# Substitutions in a minibinder against a HigA family antidote protein

The target is a bacterial addiction module antidote protein of the HigA family.

Target sequence: MRIPSKRPPTHPGEILLKDFLEPLNLSQSDLANAIHVSYQRINELVNEKRGVTLSTALRLSKFFGNSSQFWLNLQQNWDMYHVLKEEEEELNTILQFKTNTDSGYARTSSVTGNNRSSTGANHKGKSPA

Starting binder sequence: SEEEEEEEEEEVEKIDIKSRLERFLEILEAEGNPDPEIMEMIREAIDSDADLEEMKERAIAILEKIEGKPSSPAAVSFRRTFLQFIKDLQ

Predicted structure:
């Protein structure tokens, strides 16, 4: 049973520091030199001031031997958590598009869009529910 | 006060064990296709109210379960350092 909403995910920089660099006795300078990036870029990543980009993920995967998807998944989990927390109220106002299981997607979205716009023109418009 | 300090130290050590398990859970998920039995063992340990000695036993059981399976370099490194960390708490 997974409970991701109770605990924020670990930043990829902390994973890099505590589960790769420290156990392998590698300094941030050693890593920066090995993957051909500036020390500042590694330091900002470890201090959680920067995320893992695709370029950095590829370089880390080449050096450590795990997949680049590993590093990108860590970053996506971090971003997903923080975006969801920041935008929770706005996201909860977005209604799921409904289909009739066959070809209803395009038809319902093109014709019935006015259901949401104005059956009662003078109301606030956005009813709770 | 000596008993209070000992209890506080054990709580810090339990928190450290759980923190390492949480990161390992994230590592396994990020690698893809994690073993559901191992994931459940880790989640149960994280969510438990176990005392320090039981937490150590749970951690060792998790490490033993992993040893019988191929792992990524990150998982192998974590397993080795986590086992050493558990031994150093004794």
């Amino acid at each position: 049973m997974r409970i991701p909403s109770k605990r924020p995910p670990t930043h990829p920089g902390e994973i890099l520091l505590k589960d790769f660099l420290e156990p392998l006795n590698l300094s941030q300078s050693d890593l920066a030199n090995a993957i051909h990036v500036s020390y500042q870029r590694i330091n900002e990543l470890v201090n959680e001031k920067r995320g893992v980009t695709l370029s950095t993920a590829l370089r880390l995967s080449k050096f450590f031997g795990n997949s680049s998807q590993f590093w990108l998944n860590l970053q996506q989990n971090w971003d997903m958590y923080h975006v969801l927390k920041e935008e929770e109220e706005e996201l909860n106002t977005i209604l799921q598009f409904k289909t009739n299981t066959d070809s209803g997607y395009a038809r319902t979205s093109s014709v019935t869009g006015n259901n949401r716009s104005s059956t009662g023109a003078n109301h606030k418009g956005k009813s709770p529910a | 006060s000596e008993e209070e300090e000992e209890e506080e130290e054990e709580e810090v050590e339990k928190i450290d064990i759980k923190s390492r398990l949480e990161r390992f859970l994230e590592i396994l998920e990020a690698e893809g296709n994690p073993d559901p039995e191992i994931m459940e063992m880790i989640r149960e340990a994280i969510d438990s109210d176990a005392d320090l000695e039981e937490m150590k036993e749970r951690a060792i059981a998790i490490l033993e379960k992993i040893e019988g399976k191929p792992s990524s370099p990150a998982a192998v490194s974590f397993r080795r350092t986590f086992l050493q960390f558990i031994k150093d708490l004794q």

Every structure and outcome here comes from a model's prediction, not from an experiment.

## R to M at position 23, S to W at position 77

For this pair of substitutions, the model expects binding to fall sharply. In the starting binder, R23 on helix 1 lies against the target's T10, E14, I15 and K18 and forms a salt bridge with its D19, while S77 on helix 4 only grazes the surface. Methionine cannot form that bridge, and tryptophan adds considerable bulk. Either could be responsible, since the variant cannot be placed reliably on the target.

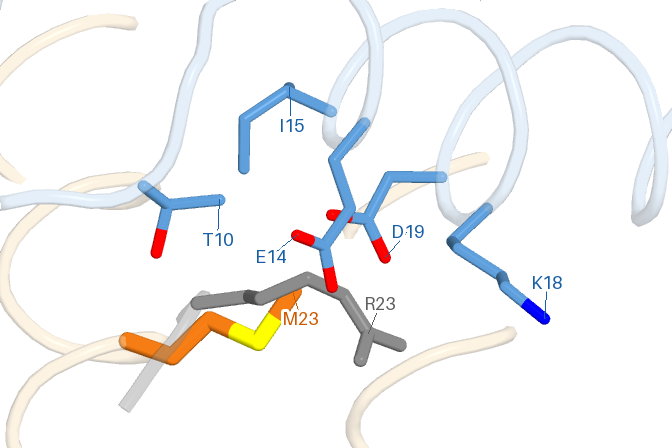
R to M at binder position 23, with the old side chain gray, the new one orange, and target residues T10, E14, I15, K18 and D19 blue. Here and below, any dashes link polar atoms that lie close in one sampled model; the text goes by what most predictions agree on, which may be fewer bonds.

## E to I at position 26, D to H at position 47

One would expect this variant to bind far more weakly than the parent sequence, which is still the starting design. Binder E26 rests on the target's P9 and T10 and hydrogen bonds to T10, which an isoleucine side chain cannot do. Binder D47, on helix 2, makes no lasting contact. Position 26 is the likelier cause, but without a dependable model of the complex the reason remains open.

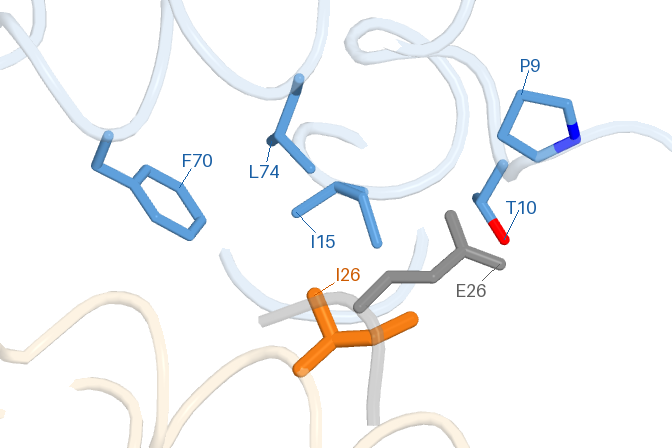
E to I at binder position 26, near target P9, T10 and I15.

## D to H at position 47, A to I at position 74

In the computational screen, these substitutions are predicted to leave binding about the same. Binder A74 touches the target's F20, and isoleucine extends to its N66 and F70 without evident benefit. H47 stays clear of the target, and its apparent harmlessness here suggests that isoleucine at 26 caused the previous loss. Neither substitution is kept.

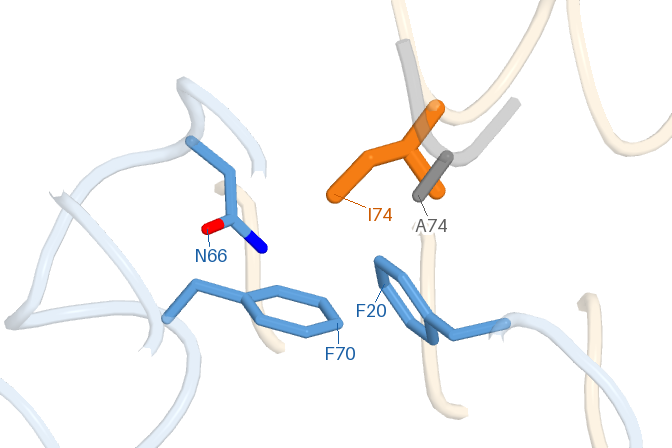
A to I at binder position 74, with target F20, N66 and F70.

## E to L at position 22, R to M at position 43

With these substitutions, predicted affinity roughly holds. Binder E22 forms a salt bridge with the target's R7, and leucine gives up the charge while still leaning on that arginine. Position 43 has no stable contact before or after. The bridge therefore seems dispensable, and the parent sequence stays as it is.

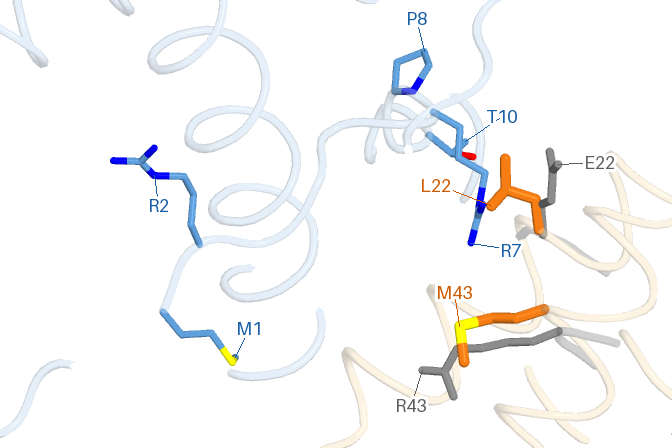
E to L at binder position 22 and R to M at position 43, with target R2, R7, P8 and T10.

## E to V at position 26, S to F at position 77

According to the prediction, this variant binds much better than the parent sequence. Valine loses the hydrogen bonds to the target's T10 but sits against its P9, T10 and I15. Phenylalanine settles onto the target's P23 and L24, which serine hardly reaches, and binder A30 gains packing against target N73.

Burying nonpolar surface at position 77 is a plausible source of the gain, especially given how the similar isoleucine fares at 26, though neither change is tested alone. Both are carried forward.

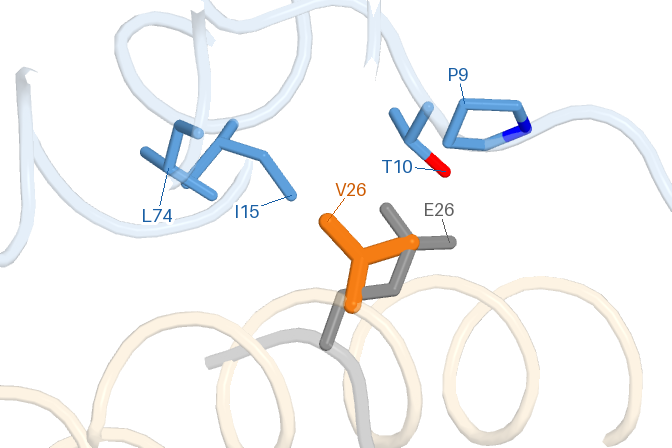
E to V at binder position 26, with target P9, T10, I15 and L74.

## E to D at position 22, A to V at position 30

Here the model expects binding to drop steeply. The shorter aspartate loses the salt bridge to target R7. Valine keeps alanine's contacts with the target's F70, N73 and L74, but binder V26 loses touch with target P9 and I15, and binder I27 with target D19. Since the bridge seemed dispensable earlier, one reading is that the branched valine pushes helix 1 out of place. The variant is set aside.

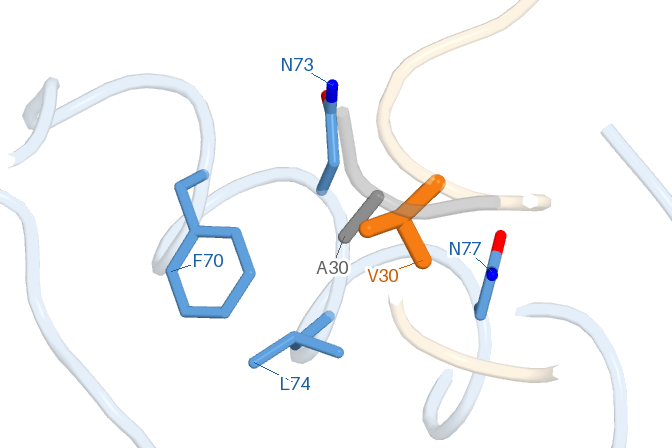
A to V at binder position 30, with target F70, N73, L74 and N77.

## V to D at position 26, P to E at position 36

This variant is expected to bind more tightly than the parent sequence. Aspartate restores the hydrogen bonds to the target's T10, including its backbone, and forms a salt bridge with its R7, while binder D47 loses its own bridge to that arginine. Binder F77 also gains contact with target F20.

A short, acidic side chain appears well matched to this target loop. Position 36 does not engage the target, though replacing proline could affect helix 2. Both substitutions enter the parent sequence.

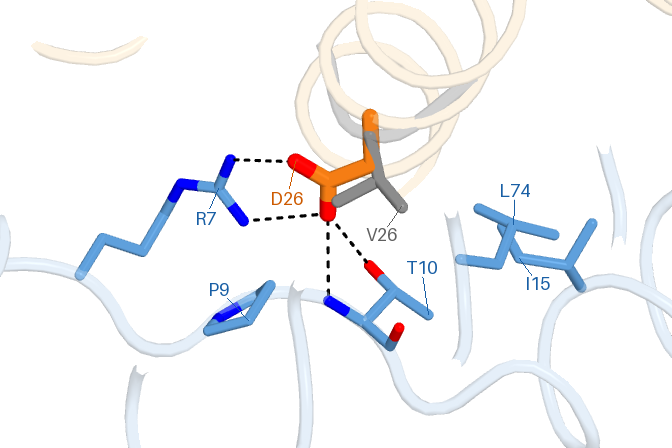
V to D at binder position 26, with target R7, P9 and T10.

## L to W at position 25, T to Y at position 81

The screen predicts essentially unchanged binding for these two aromatic substitutions. Binder L25 only brushes target R7, whereas tryptophan lies against target S5. Tyrosine meets target P23 just as threonine does, and binder E29 gains a salt bridge to target R2. The added contacts fall near the target's N terminus, which may be too mobile to reward them. Neither change is retained.

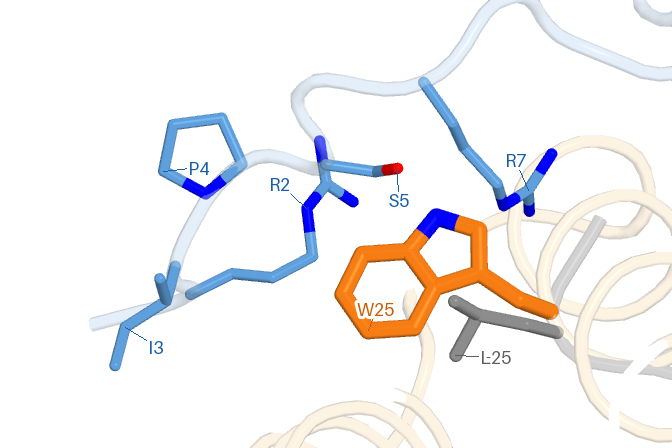
L to W at binder position 25, with target R2, S5 and R7.

## R to Y at position 23, F to Y at position 78

As a result of these substitutions, predicted affinity decreases. Y23 preserves much of arginine's packing, but its link to target D19 becomes a hydrogen bond instead of a salt bridge. Position 78 touches that aspartate either way, while binder I27 no longer does. New contacts from binder F77 and R80 to target F64 and P23 apparently fail to compensate. The lost charge pairing is a reasonable suspect, and the parent sequence stands.

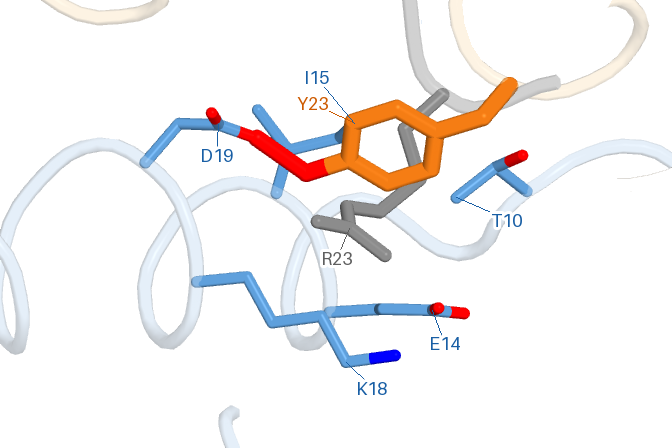
R to Y at binder position 23, with target T10, E14, I15 and D19.

## R to Q at position 23, D to W at position 26

The prediction has this variant binding far worse than the parent sequence, and it yields no trustworthy bound arrangement. Neutral glutamine cannot replace the salt bridge to target D19, and tryptophan puts a large ring where a small carboxylate pairs with target R7 and T10. Removing both polar anchors together probably explains the loss.

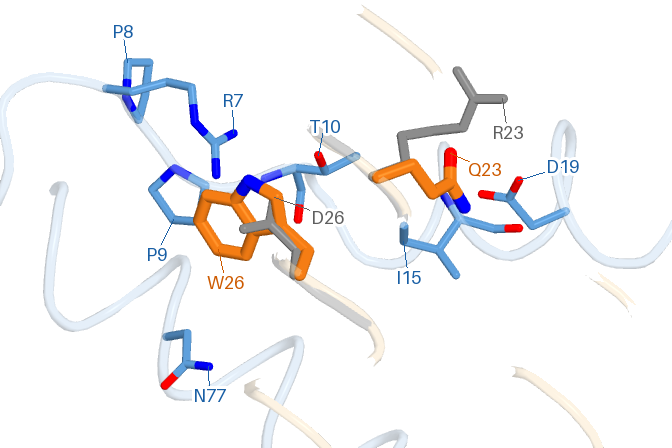
R to Q at binder position 23 and D to W at position 26, overlaid on the parent's pose beside target R7, T10, I15 and D19.

## R to T at position 23, D to E at position 26

For these substitutions, the model expects a large fall in binding. Threonine just skims target T10, giving up arginine's broad packing and its bridge to target D19. Glutamate keeps the hydrogen bonds to target T10 but not the bridge to target R7, which pairs with binder E22 instead. The heavier loss of contact is at position 23, although the longer acid may also cost something.

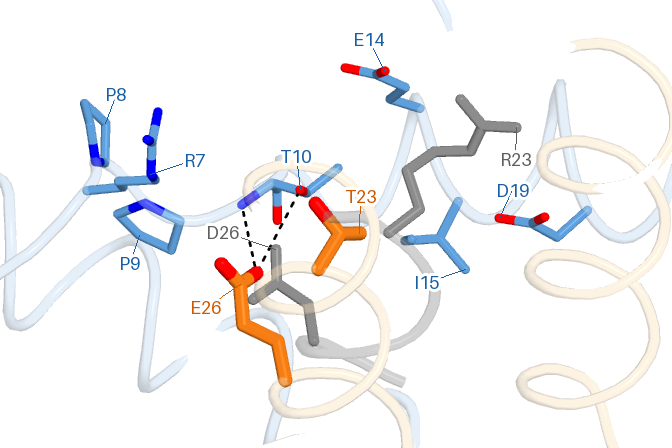
R to T at binder position 23 and D to E at position 26, with target R7, T10, E14 and D19.

## R to Y at position 23, A to T at position 30

One would expect much weaker binding from this variant than from the parent sequence. The model cannot settle on how it docks, so there are no new contacts to read. Tyrosine at 23 accompanies a milder loss when paired with tyrosine at 78, which hints that threonine, branched like valine, fits poorly against the target's F70, N73 and L74.

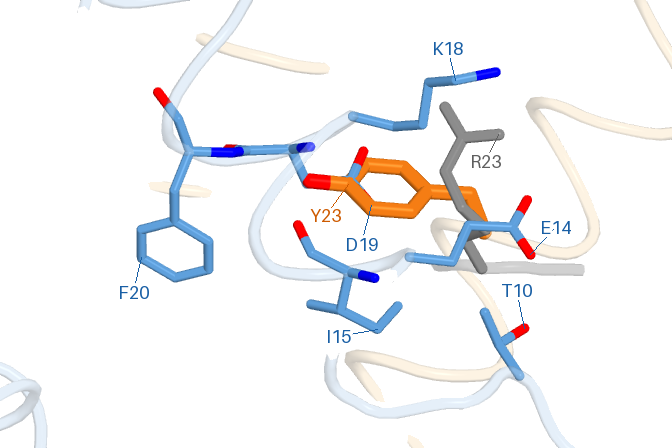
R to Y at binder position 23, overlaid on the parent's pose beside target E14, I15, K18 and D19.

## D to Q at position 26, A to E at position 30

In the screen, this pair is predicted to weaken binding greatly. Glutamine still hydrogen bonds to the backbone of target T10, but loses aspartate's other bond to that residue and the bridge to target R7. Glutamate at 30 hydrogen bonds to target N73 and N77, while the bond from the binder's backbone to N73 disappears. Both the weaker hold on the loop and a charge beside the target's nonpolar F70 and L74 could contribute.

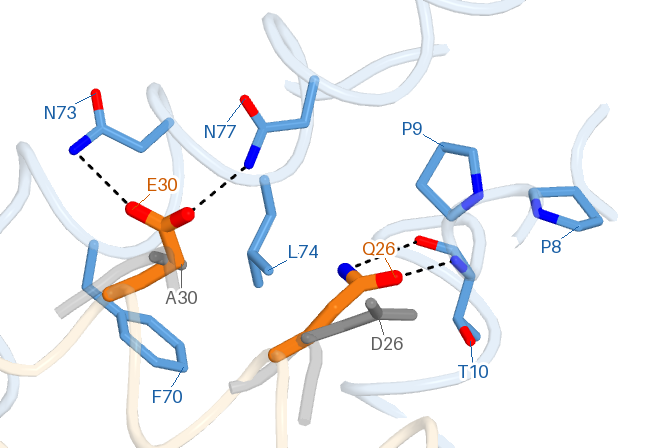
D to Q at binder position 26 and A to E at position 30, with target P9, T10, F70, N73 and N77.

## R to T at position 23, A to M at position 30

Following these substitutions, computed affinity decreases sharply, and no convincing complex emerges. Threonine lacks the length and charge to pair with target D19, while methionine needs much more room than alanine beside target F70 and L74. Their separate effects cannot be resolved, and the parent sequence is unchanged.

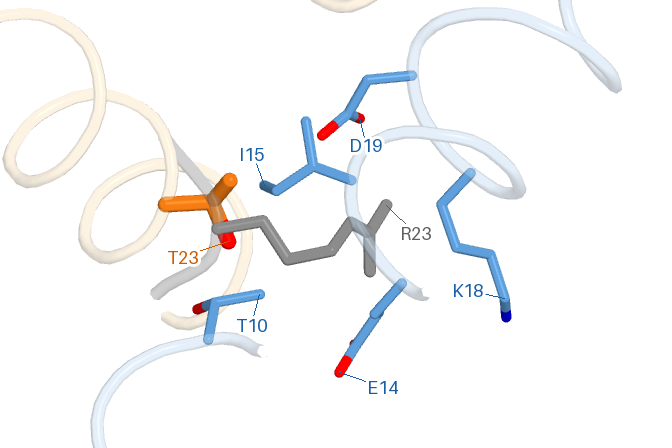
R to T at binder position 23, with target T10, E14, I15, K18 and D19.

## I to M at position 27, F to L at position 77

According to the prediction, this variant binds better than the parent sequence. Methionine touches the same target residues as isoleucine: I15, D19 and F70. At position 77, contact shifts from the target's F20 and L24 to its D19 and F20, and binder A74 loses touch with target F70.

These contacts alone do not explain the gain. Flexible methionine may fill its space more comfortably, or leucine may seat helix 4 better. Both substitutions are carried forward.

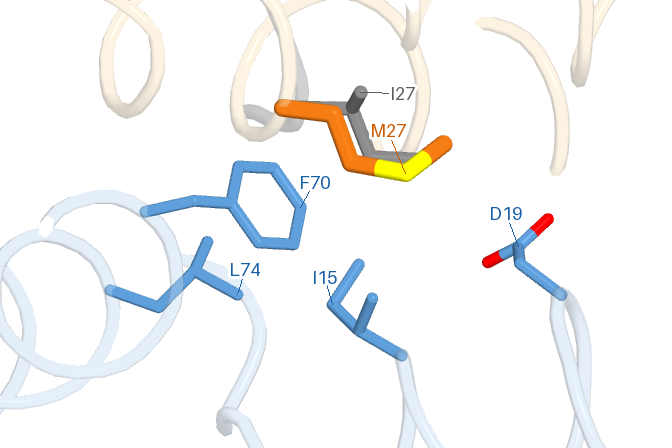
I to M at binder position 27, with target I15, D19, F70 and L74.

## E to Q at position 29, A to N at position 30

With this pair, the model expects binding to fall a long way. Binder E29 has only a marginal contact with target R2 to lose. Asparagine at 30 gains a hydrogen bond to target N77 but gives up packing against target F70 and L74, along with the backbone hydrogen bond to target N73. A larger, polar residue seems a poor match for that patch, and the variant is dropped.

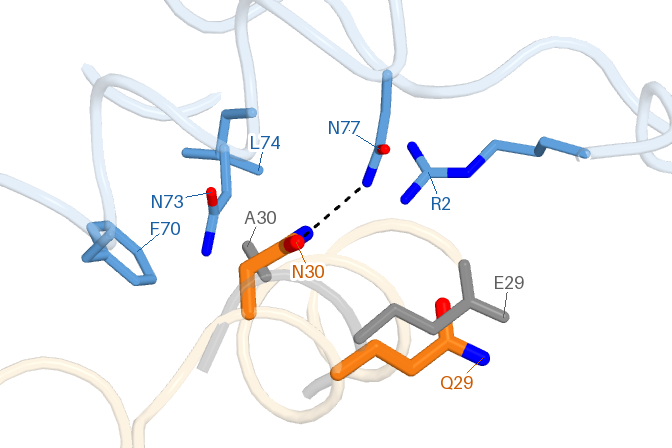
E to Q at binder position 29 and A to N at position 30, with target R2, F70, N73 and N77.

## M to L at position 27, L to F at position 77

Compared with the parent sequence, this variant is expected to bind more weakly. Leucine at 27 keeps contact with target F70 but no longer reaches target I15 or D19, and phenylalanine returns to target F20 and L24. The thinner packing at 27 may matter, but both positions again change together, so neither can take the blame alone. M27 and L77 stay in the binder.

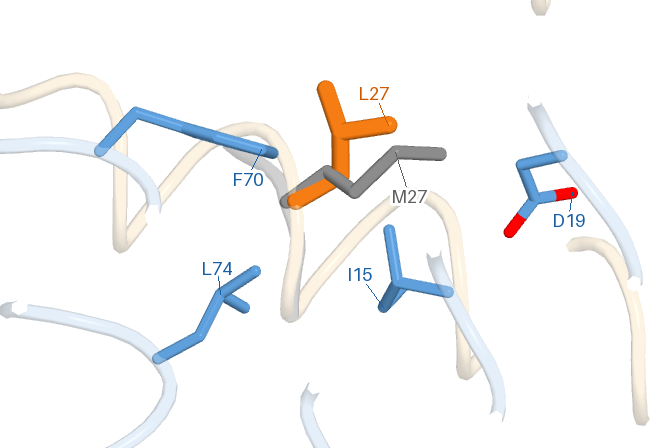
M to L at binder position 27, with target I15, D19, F70 and L74.

## R to K at position 23, A to G at position 30

The screen predicts that these substitutions weaken binding severely. Lysine keeps the salt bridge to target D19 and adds one to target E14, though it packs less broadly. Glycine retains the backbone hydrogen bond to target N73 but loses all of alanine's packing, and binder L77 comes away from target D19 and F20. Glycine also tends to destabilize helices, making it a plausible cause, although lysine may share the responsibility. Neither is kept.

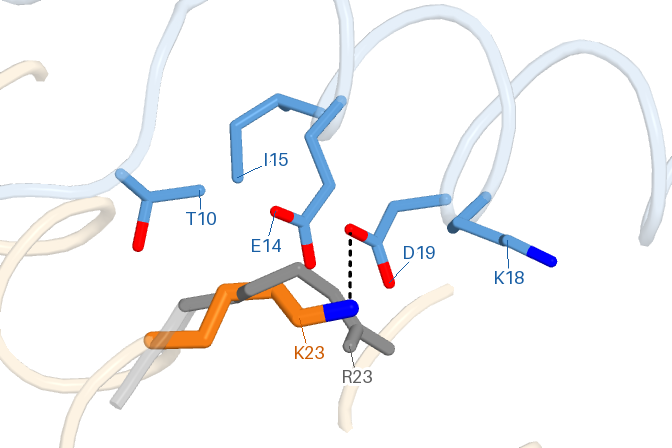
R to K at binder position 23, with target T10, E14, I15 and D19.

## The resulting design

The best design carries E to D at position 26, I to M at position 27, P to E at position 36 and S to L at position 77. It is predicted to bind far better than the starting design, with a confidently modelled interface.

Final binder sequence: SEEEEEEEEEEVEKIDIKSRLERFLDMLEAEGNPDEEIMEMIREAIDSDADLEEMKERAIAILEKIEGKPSSPAAVLFRRTFLQFIKDLQ

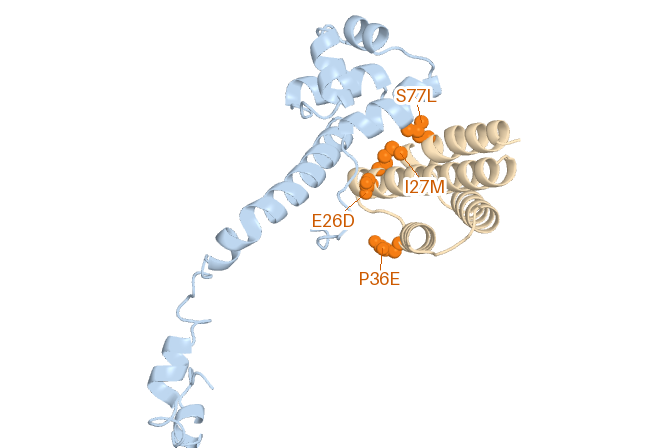
The final complex, with the target pale blue, the binder pale orange, and side chains that differ from the start as orange spheres.

## What this target wants from a binder

The predictions favor an interface carried by binder positions 23, 26, 27 and 30 on helix 1, supported by position 77 on helix 4. Because substitutions come in pairs, each preference is an inference.

At 23 they favor arginine, which combines broad packing with a salt bridge to target D19. At 26 they favor aspartate, which engages both R7 and T10 in the target's loop, although valine is workable alongside phenylalanine at 77. Position 27 suits a nonpolar side chain that spans target I15 and F70, as methionine does. Position 30 suits alanine, small enough to sit close to target F70, N73 and L74. Position 77 suits leucine or phenylalanine near target F20, with M27 and L77 the best pairing tried.

The predictions argue against replacing binder R23 or A30, since every variant that does so fares worse, even with conservative changes. They also give little reason to add bulk at binder positions 25, 74 or 81, where larger side chains bring no clear gain in predicted binding.